# Single edits to a nanobody against a bacterial four-helix bundle protein

The target is a bacterial four-helix bundle protein.

Target sequence: MMSASEQGVSEVALRSHRDLKVWQIALDMTETLYRTTADWPKSEQYGLVSQVRRAAVSVPANIAEGAGRRTSGEFAHFIGIARGSLAELETLLIIARRLGYIEEPSFRAIMDDLFELGRMTTGLLKSLSERR

Starting nanobody sequence (numbered sequentially, not by an antibody scheme): EVQLVESGGGLVQPGGSLRLSCAASGFTISSYLMSWVRQAPGKGLEWIGTIARSGITIYNPSLKSLVTISRDNSKNTLYLQMNSLRAEDTATYYCAADNPDDKGFLILDFLYWGQGTTVTVSS

This is the structural model for those sequences.
């Protein structure tokens, strides 16, 4: 089977956000963050837990919203919103780390996932601007 | 020169298990998104799953309970563990790599492919 790299976003018609690796990874990270926050102090239920979960869901949700739009510019706009939520997550998780809610190995693993998503969304934005 | 070489295919009985290997050369697998894809005879490509550079591993939901993807960075080798194999799992299995910093956004969008290894599930 020959290389499929020539069939990237610019050539292959996007049929669904489910076809995007970045959406699949973002969804998995969201699930991980729900599990990670499940044992945080009850006093944080409407504080950091709520804020982390909202920001986490926002990432795959905005990727999906953008993928459903008609133009590359609209898609890029929603990817920008998703990237804002990644930065928010980074900030919230650093706060949680400083408060002792996340231990170092788990914190590092989640931050690596955020970094991965950050790089992937950057690549997607670049591809979308080249489709003009 | 980049090469991906799959091995471990063969004939297996229904209900059996099989572990496929993919030896990579010419690049470091931990610097790429690494995926398994299969193609049943006369069918299109089906994405099995991907292990990201961070180690996060995602799967085709229809296969998630049947497969496990792993890598051994010290051997530069990707693995696919398949369990409870059925006749419909008969296919050529490919490992593939992509660099999402360039192109590789879709679950079937890859820069490098292996030649494939054939798995036949039959009694």
């Amino acid at each position: 089977m020959m290389s499929a790299s020539e069939q990237g976003v610019s050539e292959v018609a996007l049929r669904s956000h489910r076809d995007l690796k970045v959406w699949q990874i973002a969804l998995d990270m969201t699930e991980t963050l729900y599990r990670t926050t499940a044992d945080w102090p009850k006093s944080e239920q409407y504080g950091l837990v709520s804020q982390v979960r909202r920001a986490a869901v926002s990432v795959p949700a905005n990727i999906a919203e953008g993928a459903g739009r008609r133009t590359s510019g609209e898609f890029a706009h929603f990817i920008g919103i998703a990237r804002g939520s990644l930065a928010e997550l980074e900030t919230l998780l650093i706060i949680a780390r400083r408060l002792g809610y996340i231990e170092e190995p788990s914190f590092r693993a989640i931050m690596d996932d955020l970094f991965e998503l950050g790089r992937m969304t950057t690549g997607l934005l670049k591809s979308l601007s080249e489709r003009r | 020169e980049v090469q991906l070489v799959e091995s471990g295919g063969g004939l297996v009985q229904p209900g059996g298990s099989l572990r496929l290997s993919c030896a990579a050369s010419g690049f470091t697998i931990s610097s790429y998104l690494m995926s398994w894809v299969r193609q049943a005879p006369g069918k299109g490509l089906e994405w099995i799953g991907t292990i990201a550079r961070s180690g996060i591993t995602i799967y085709n939901p229809s296969l998630k309970s049947l497969v496990t993807i792993s890598r051994d960075n010290s051997k530069n080798t990707l693995y696919l563990q398949m369990n409870s194999l059925r006749a419909e799992d008969t296919a050529t299995y490919y490992c593939a790599a992509d660099n999402p910093d360039d192109k590789g956004f879709l679950i079937l969008d890859f820069l490098y492919w292996g030649q494939g290894t054939t798995v036949t599930v039959s009694s």

All structures and outcomes described here are predictions from a structural model, plausible but not checked by experiment.

## 1. Asp109Asn

Asp109Asn, in the binder's CDR3 loop, is predicted to be very harmful. In the starting design, the backbone of Asp109 hydrogen-bonds to target Lys21, whereas the mutant has no reliable placement on the target. Asparagine keeps the backbone and roughly the shape of aspartate, so the negative charge may be what matters, perhaps by complementing the lysine or steadying the loop.

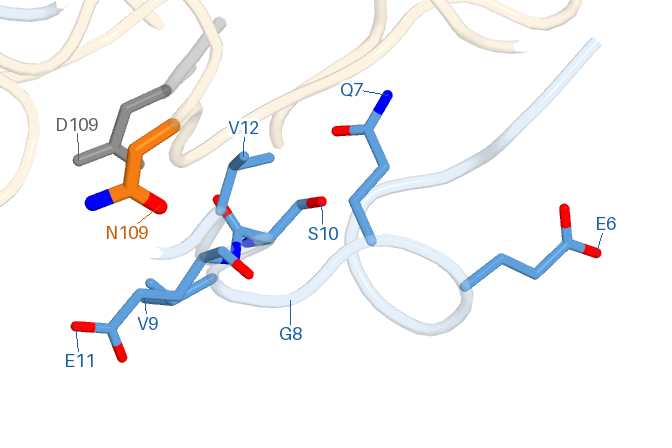
Asp109Asn, with the old side chain in gray, the new one in orange and target residues Glu6 to Val12 in blue. Here and below, any dashes link polar atoms that lie close in one sampled model; some don't hold up in repeat predictions, and the text doesn't count them.

## 2. Asp109Leu

The calculation strongly disfavors Asp109Leu, at the same CDR3 position. The arrangement that brings this backbone to target Lys21 gives way to an uncertain complex. Both a polar and a hydrophobic neutral replacement fare badly, which suggests a need for the carboxylate.

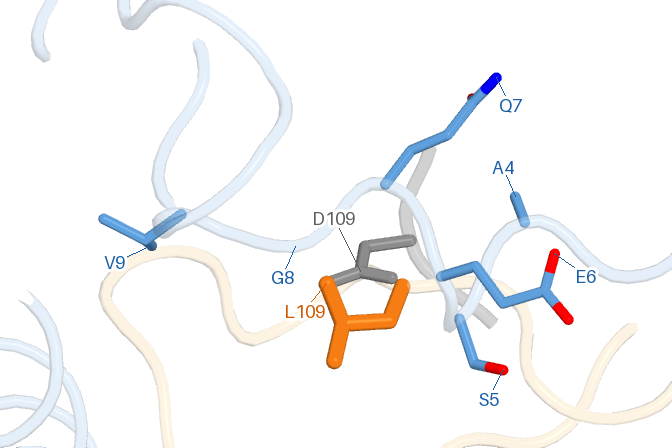
Asp109Leu laid onto the earlier design's pose, with target residues Ala4 to Val9.

## 3. Leu111Ser

Leu111Ser, near the end of CDR3, is predicted to be harmless but brings no gain. Neither leucine nor serine makes a lasting contact with the target, which probably explains why a change in both size and polarity is tolerated. The starting design remains the running best.

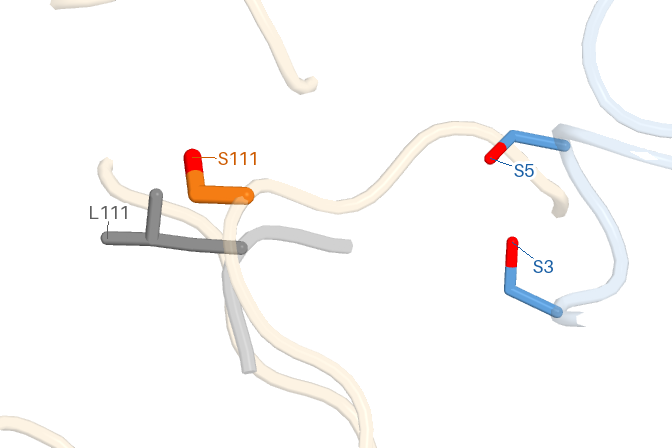
Leu111Ser, shown with target Ser3 and Ser5.

## 4. Phe105Val

The CDR3 edit Phe105Val is expected to hurt. Phe105 lies against Gly123, Leu124 and Ser127 on a target helix, while its backbone hydrogen-bonds to that of target Lys21. With valine, no well-defined complex emerges. A glycine leaves room on a helix surface for a large ring, and the short, branched valine probably cannot fill that space.

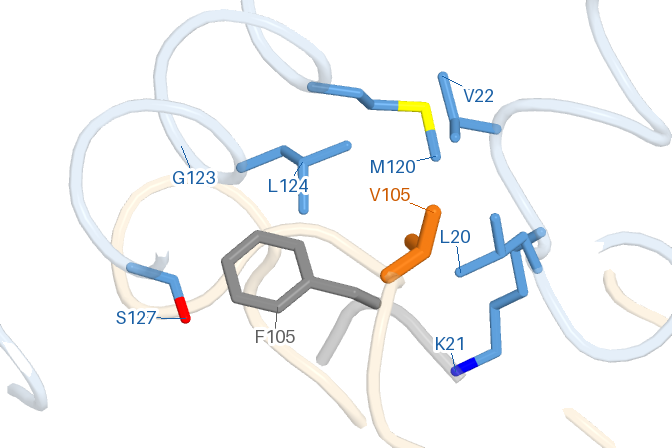
Phe105Val among target residues including Lys21, Gly123, Leu124 and Ser127.

## 5. Leu106Arg

Leu106Arg, also in CDR3, is predicted to boost binding. Leucine rests against target Asp19 and makes a backbone hydrogen bond to target Lys21. Arginine keeps both interactions, touches target Leu20 and hydrogen-bonds to the backbone of target Ser16. Its long reach and polar tip may account for the gain, although the binder also shifts on the target, so the cause may not be local. This mutant becomes the running best.

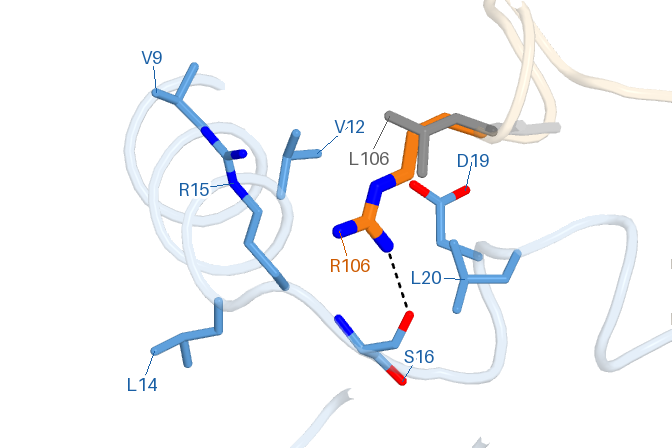
Leu106Arg with target residues including Ser16, Asp19 and Leu20.

## 6. Arg53Tyr

Predicted binding is far weaker with Arg53Tyr, in CDR2. Arg53 forms a salt bridge and a backbone hydrogen bond with target Glu116, and lies against both that residue and target Arg119. Tyrosine removes the positive charge beside Arg119, but the mutant cannot be placed with any certainty. The pairing with Glu116 appears to outweigh any repulsion between the arginines.

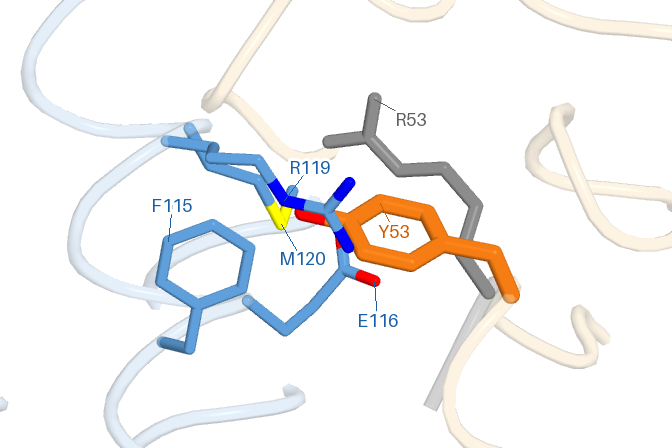
Arg53Tyr laid onto the earlier design's pose, with target Phe115, Glu116, Arg119 and Met120.

## 7. Asp98Glu

Asp98Glu, near the start of CDR3, is predicted to diminish binding sharply. Asp98 forms a salt bridge with target Lys21, while the glutamate mutant has no dependable binding geometry. Since the charge is unchanged, the likely problem is length: an extra methylene group could misplace the carboxylate where the loop gathers around the lysine.

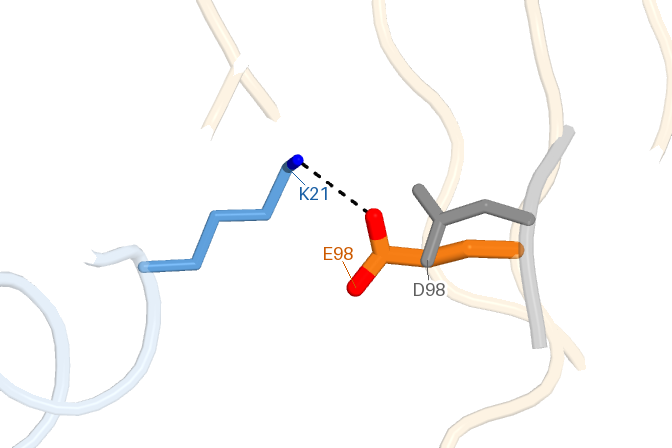
Asp98Glu, shown with target Lys21.

## 8. Asp101Ile

The CDR3 edit Asp101Ile is strongly disfavored by the calculation. Asp101 pairs with target Arg119 in the starting design, but in the running best it only grazes target Arg119 and Gly123. Such light contacts do not explain why isoleucine leaves the whole complex uncertain. An effect on loop shape or on longer-range charge attraction is possible.

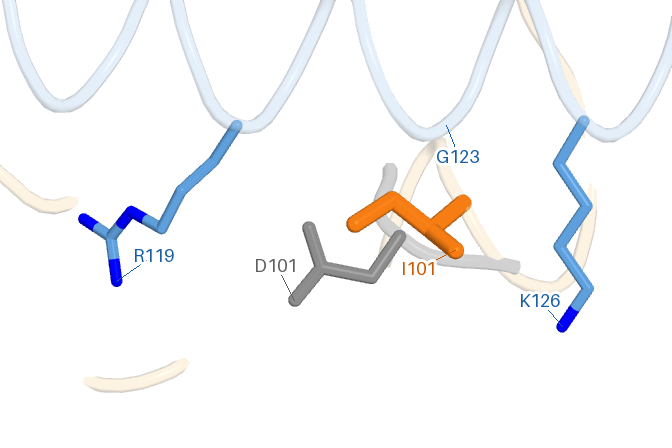
Asp101Ile laid onto the earlier design's pose, with target Arg119, Gly123 and Lys126.

## 9. Ile56Arg

Ile56Arg, in CDR2, is expected to help greatly. Isoleucine sits against target Ile25, Asp28 and Asp113, offering nothing to the acidic groups. Arginine forms salt bridges with both aspartates, contacts target Met29 and hydrogen-bonds to target Thr32. Elsewhere, binder Ile58 regains contact with target Asp28, and binder Asp101 recovers its salt bridge with target Arg119. Placing a positive group between acidic residues on neighboring helices is the likeliest source of the gain. The edit joins Leu106Arg in the running best.

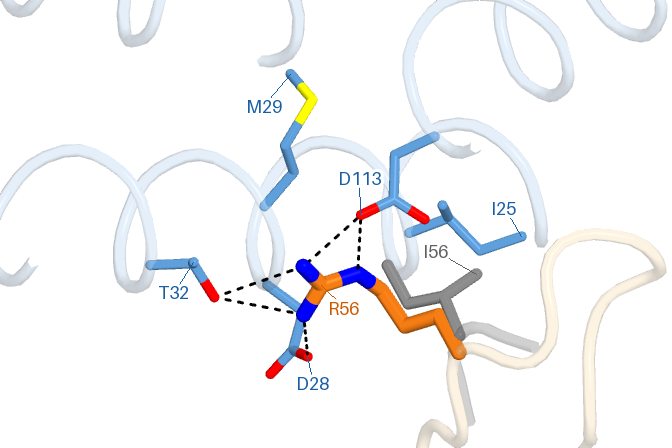
Ile56Arg with target Ile25, Asp28, Met29, Thr32 and Asp113.

## 10. Arg56Leu

With Arg56Leu at that CDR2 position, predicted binding is much weaker. Leucine touches target Ile25 and Asp113, but the salt bridges and the hydrogen bond to target Thr32 disappear. As with the original isoleucine, hydrophobic bulk seems a poor substitute for charge at this acidic patch.

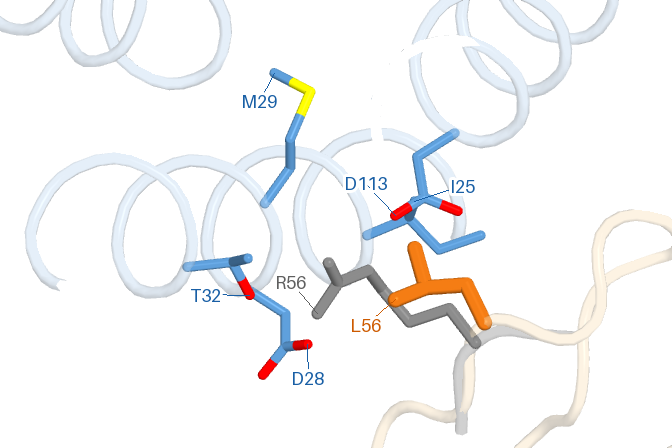
Arg56Leu with target Ile25, Asp28, Met29, Thr32 and Asp113.

## 11. Asp109Leu

Asp109Leu, now made alongside Arg56 and Arg106, is again predicted to be very harmful. The running best retains the backbone hydrogen bond from Asp109 to target Lys21, but the mutant finds no clear position on the target. The added CDR2 interactions apparently cannot make up for what this aspartate provides in CDR3.

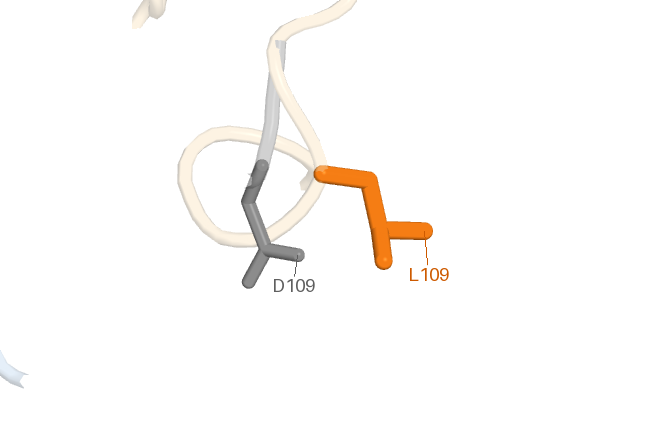
Asp109Leu laid onto the earlier design's pose, with no target residue close enough to be drawn.

## 12. Pro100Gly

The calculation favors Pro100Gly, in CDR3. Proline presses against target Met120, which glycine only brushes. The binder shifts, losing the contact of its Leu33 with target Lys21 and the salt bridge of its Asp101 with target Arg119, while its Asp102 approaches the like-charged target Glu130. These changes do not explain the gain, though a more flexible backbone may let the loop settle with less strain. The edit is carried forward in the running best.

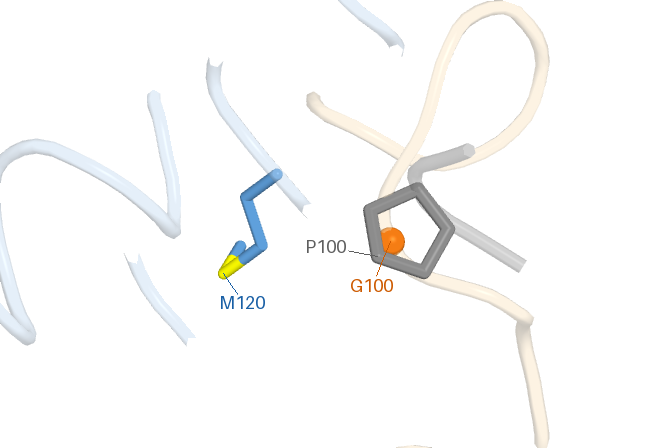
Pro100Gly, shown with target Met120.

## 13. Arg106Leu

Arg106Leu restores the original CDR3 residue and leaves predicted binding about the same. In the running best, Arg106 no longer engages target Ser16 or Leu20, and leucine reproduces its contact with target Asp19 and its backbone hydrogen bond to Lys21. Binder Asp101 also pairs again with target Arg119, and binder Asp102 is no longer close to target Glu130. The earlier advantage of arginine therefore seems to depend on the rest of the design. The running best keeps Arg106.

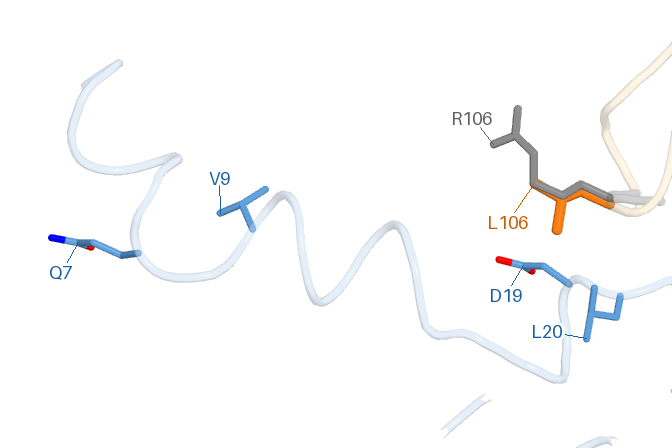
Arg106Leu with target Gln7, Val9, Asp19 and Leu20.

## 14. Arg56Thr

The CDR2 edit Arg56Thr is predicted to diminish binding. Threonine hydrogen-bonds to target Asp113, but gives up the salt bridges and the contacts with target Asp28, Met29 and Thr32. Binder Ile58 also loses touch with target Asp28. A small polar side chain can serve one edge of the acidic patch, but appears to lack the reach and charge to span it.

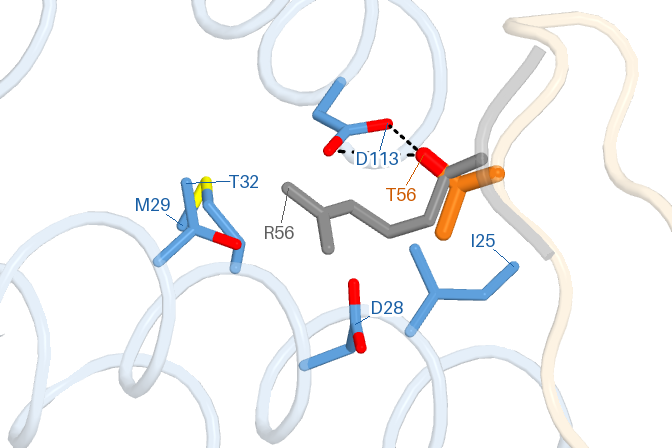
Arg56Thr with target Ile25, Asp28, Met29, Thr32 and Asp113.

## 15. Arg106Gln

Arg106Gln, in CDR3, is expected to hurt. Glutamine preserves the backbone hydrogen bond to target Lys21 but no longer rests against target Asp19. Binder Asp102 is also no longer near target Glu130, which evidently does not compensate. Because arginine and neutral leucine both contact Asp19 and fare alike in this background, lost packing is a likelier cause than lost charge. The running best is unchanged.

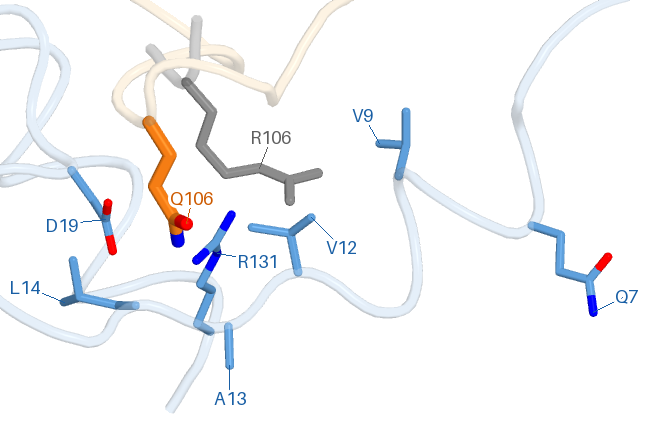
Arg106Gln with target residues including Val12, Leu14, Asp19 and Arg131.

## The final design and what the target wants

The best design overall is Ile56Arg/Pro100Gly/Leu106Arg. Its modelled interface is well defined, and its predicted binding is far stronger than that of the starting design.

Final sequence: EVQLVESGGGLVQPGGSLRLSCAASGFTISSYLMSWVRQAPGKGLEWIGTIARSGRTIYNPSLKSLVTISRDNSKNTLYLQMNSLRAEDTATYYCAADNGDDKGFRILDFLYWGQGTTVTVSS

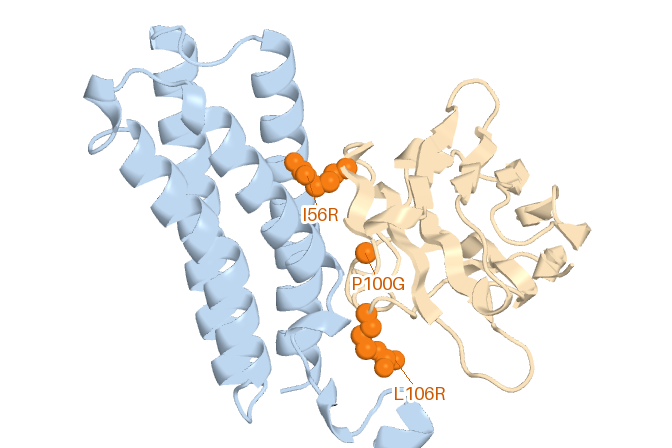
The whole final complex, with the target in pale blue, the binder in pale orange and the side chains that differ from the start as orange spheres.

In CDR2, the predictions favor long, positive side chains facing the target's acidic helices. Binder Arg56 bridges target Asp28 and Asp113, and binder Arg53 pairs with target Glu116. In CDR3, they favor a loop organized around target Lys21, with a salt bridge from Asp98 and backbone hydrogen bonds from Gly104, Phe105, Arg106 and Asp109.

Within that loop, the preferred residues are aspartates at 98, 101 and 109, a large aromatic at 105 against target Leu20 and Leu124, and arginine or leucine at 106 against target Asp19. Glycine is favored over proline at 100, while 111 tolerates serine.

The predictions argue against hydrophobic or short side chains at binder position 56, tyrosine at 53, valine at 105 and glutamine at 106. They also warn against replacing the aspartates at 98, 101 and 109, where even conservative edits such as Asp98Glu and Asp109Asn are expected to be very harmful.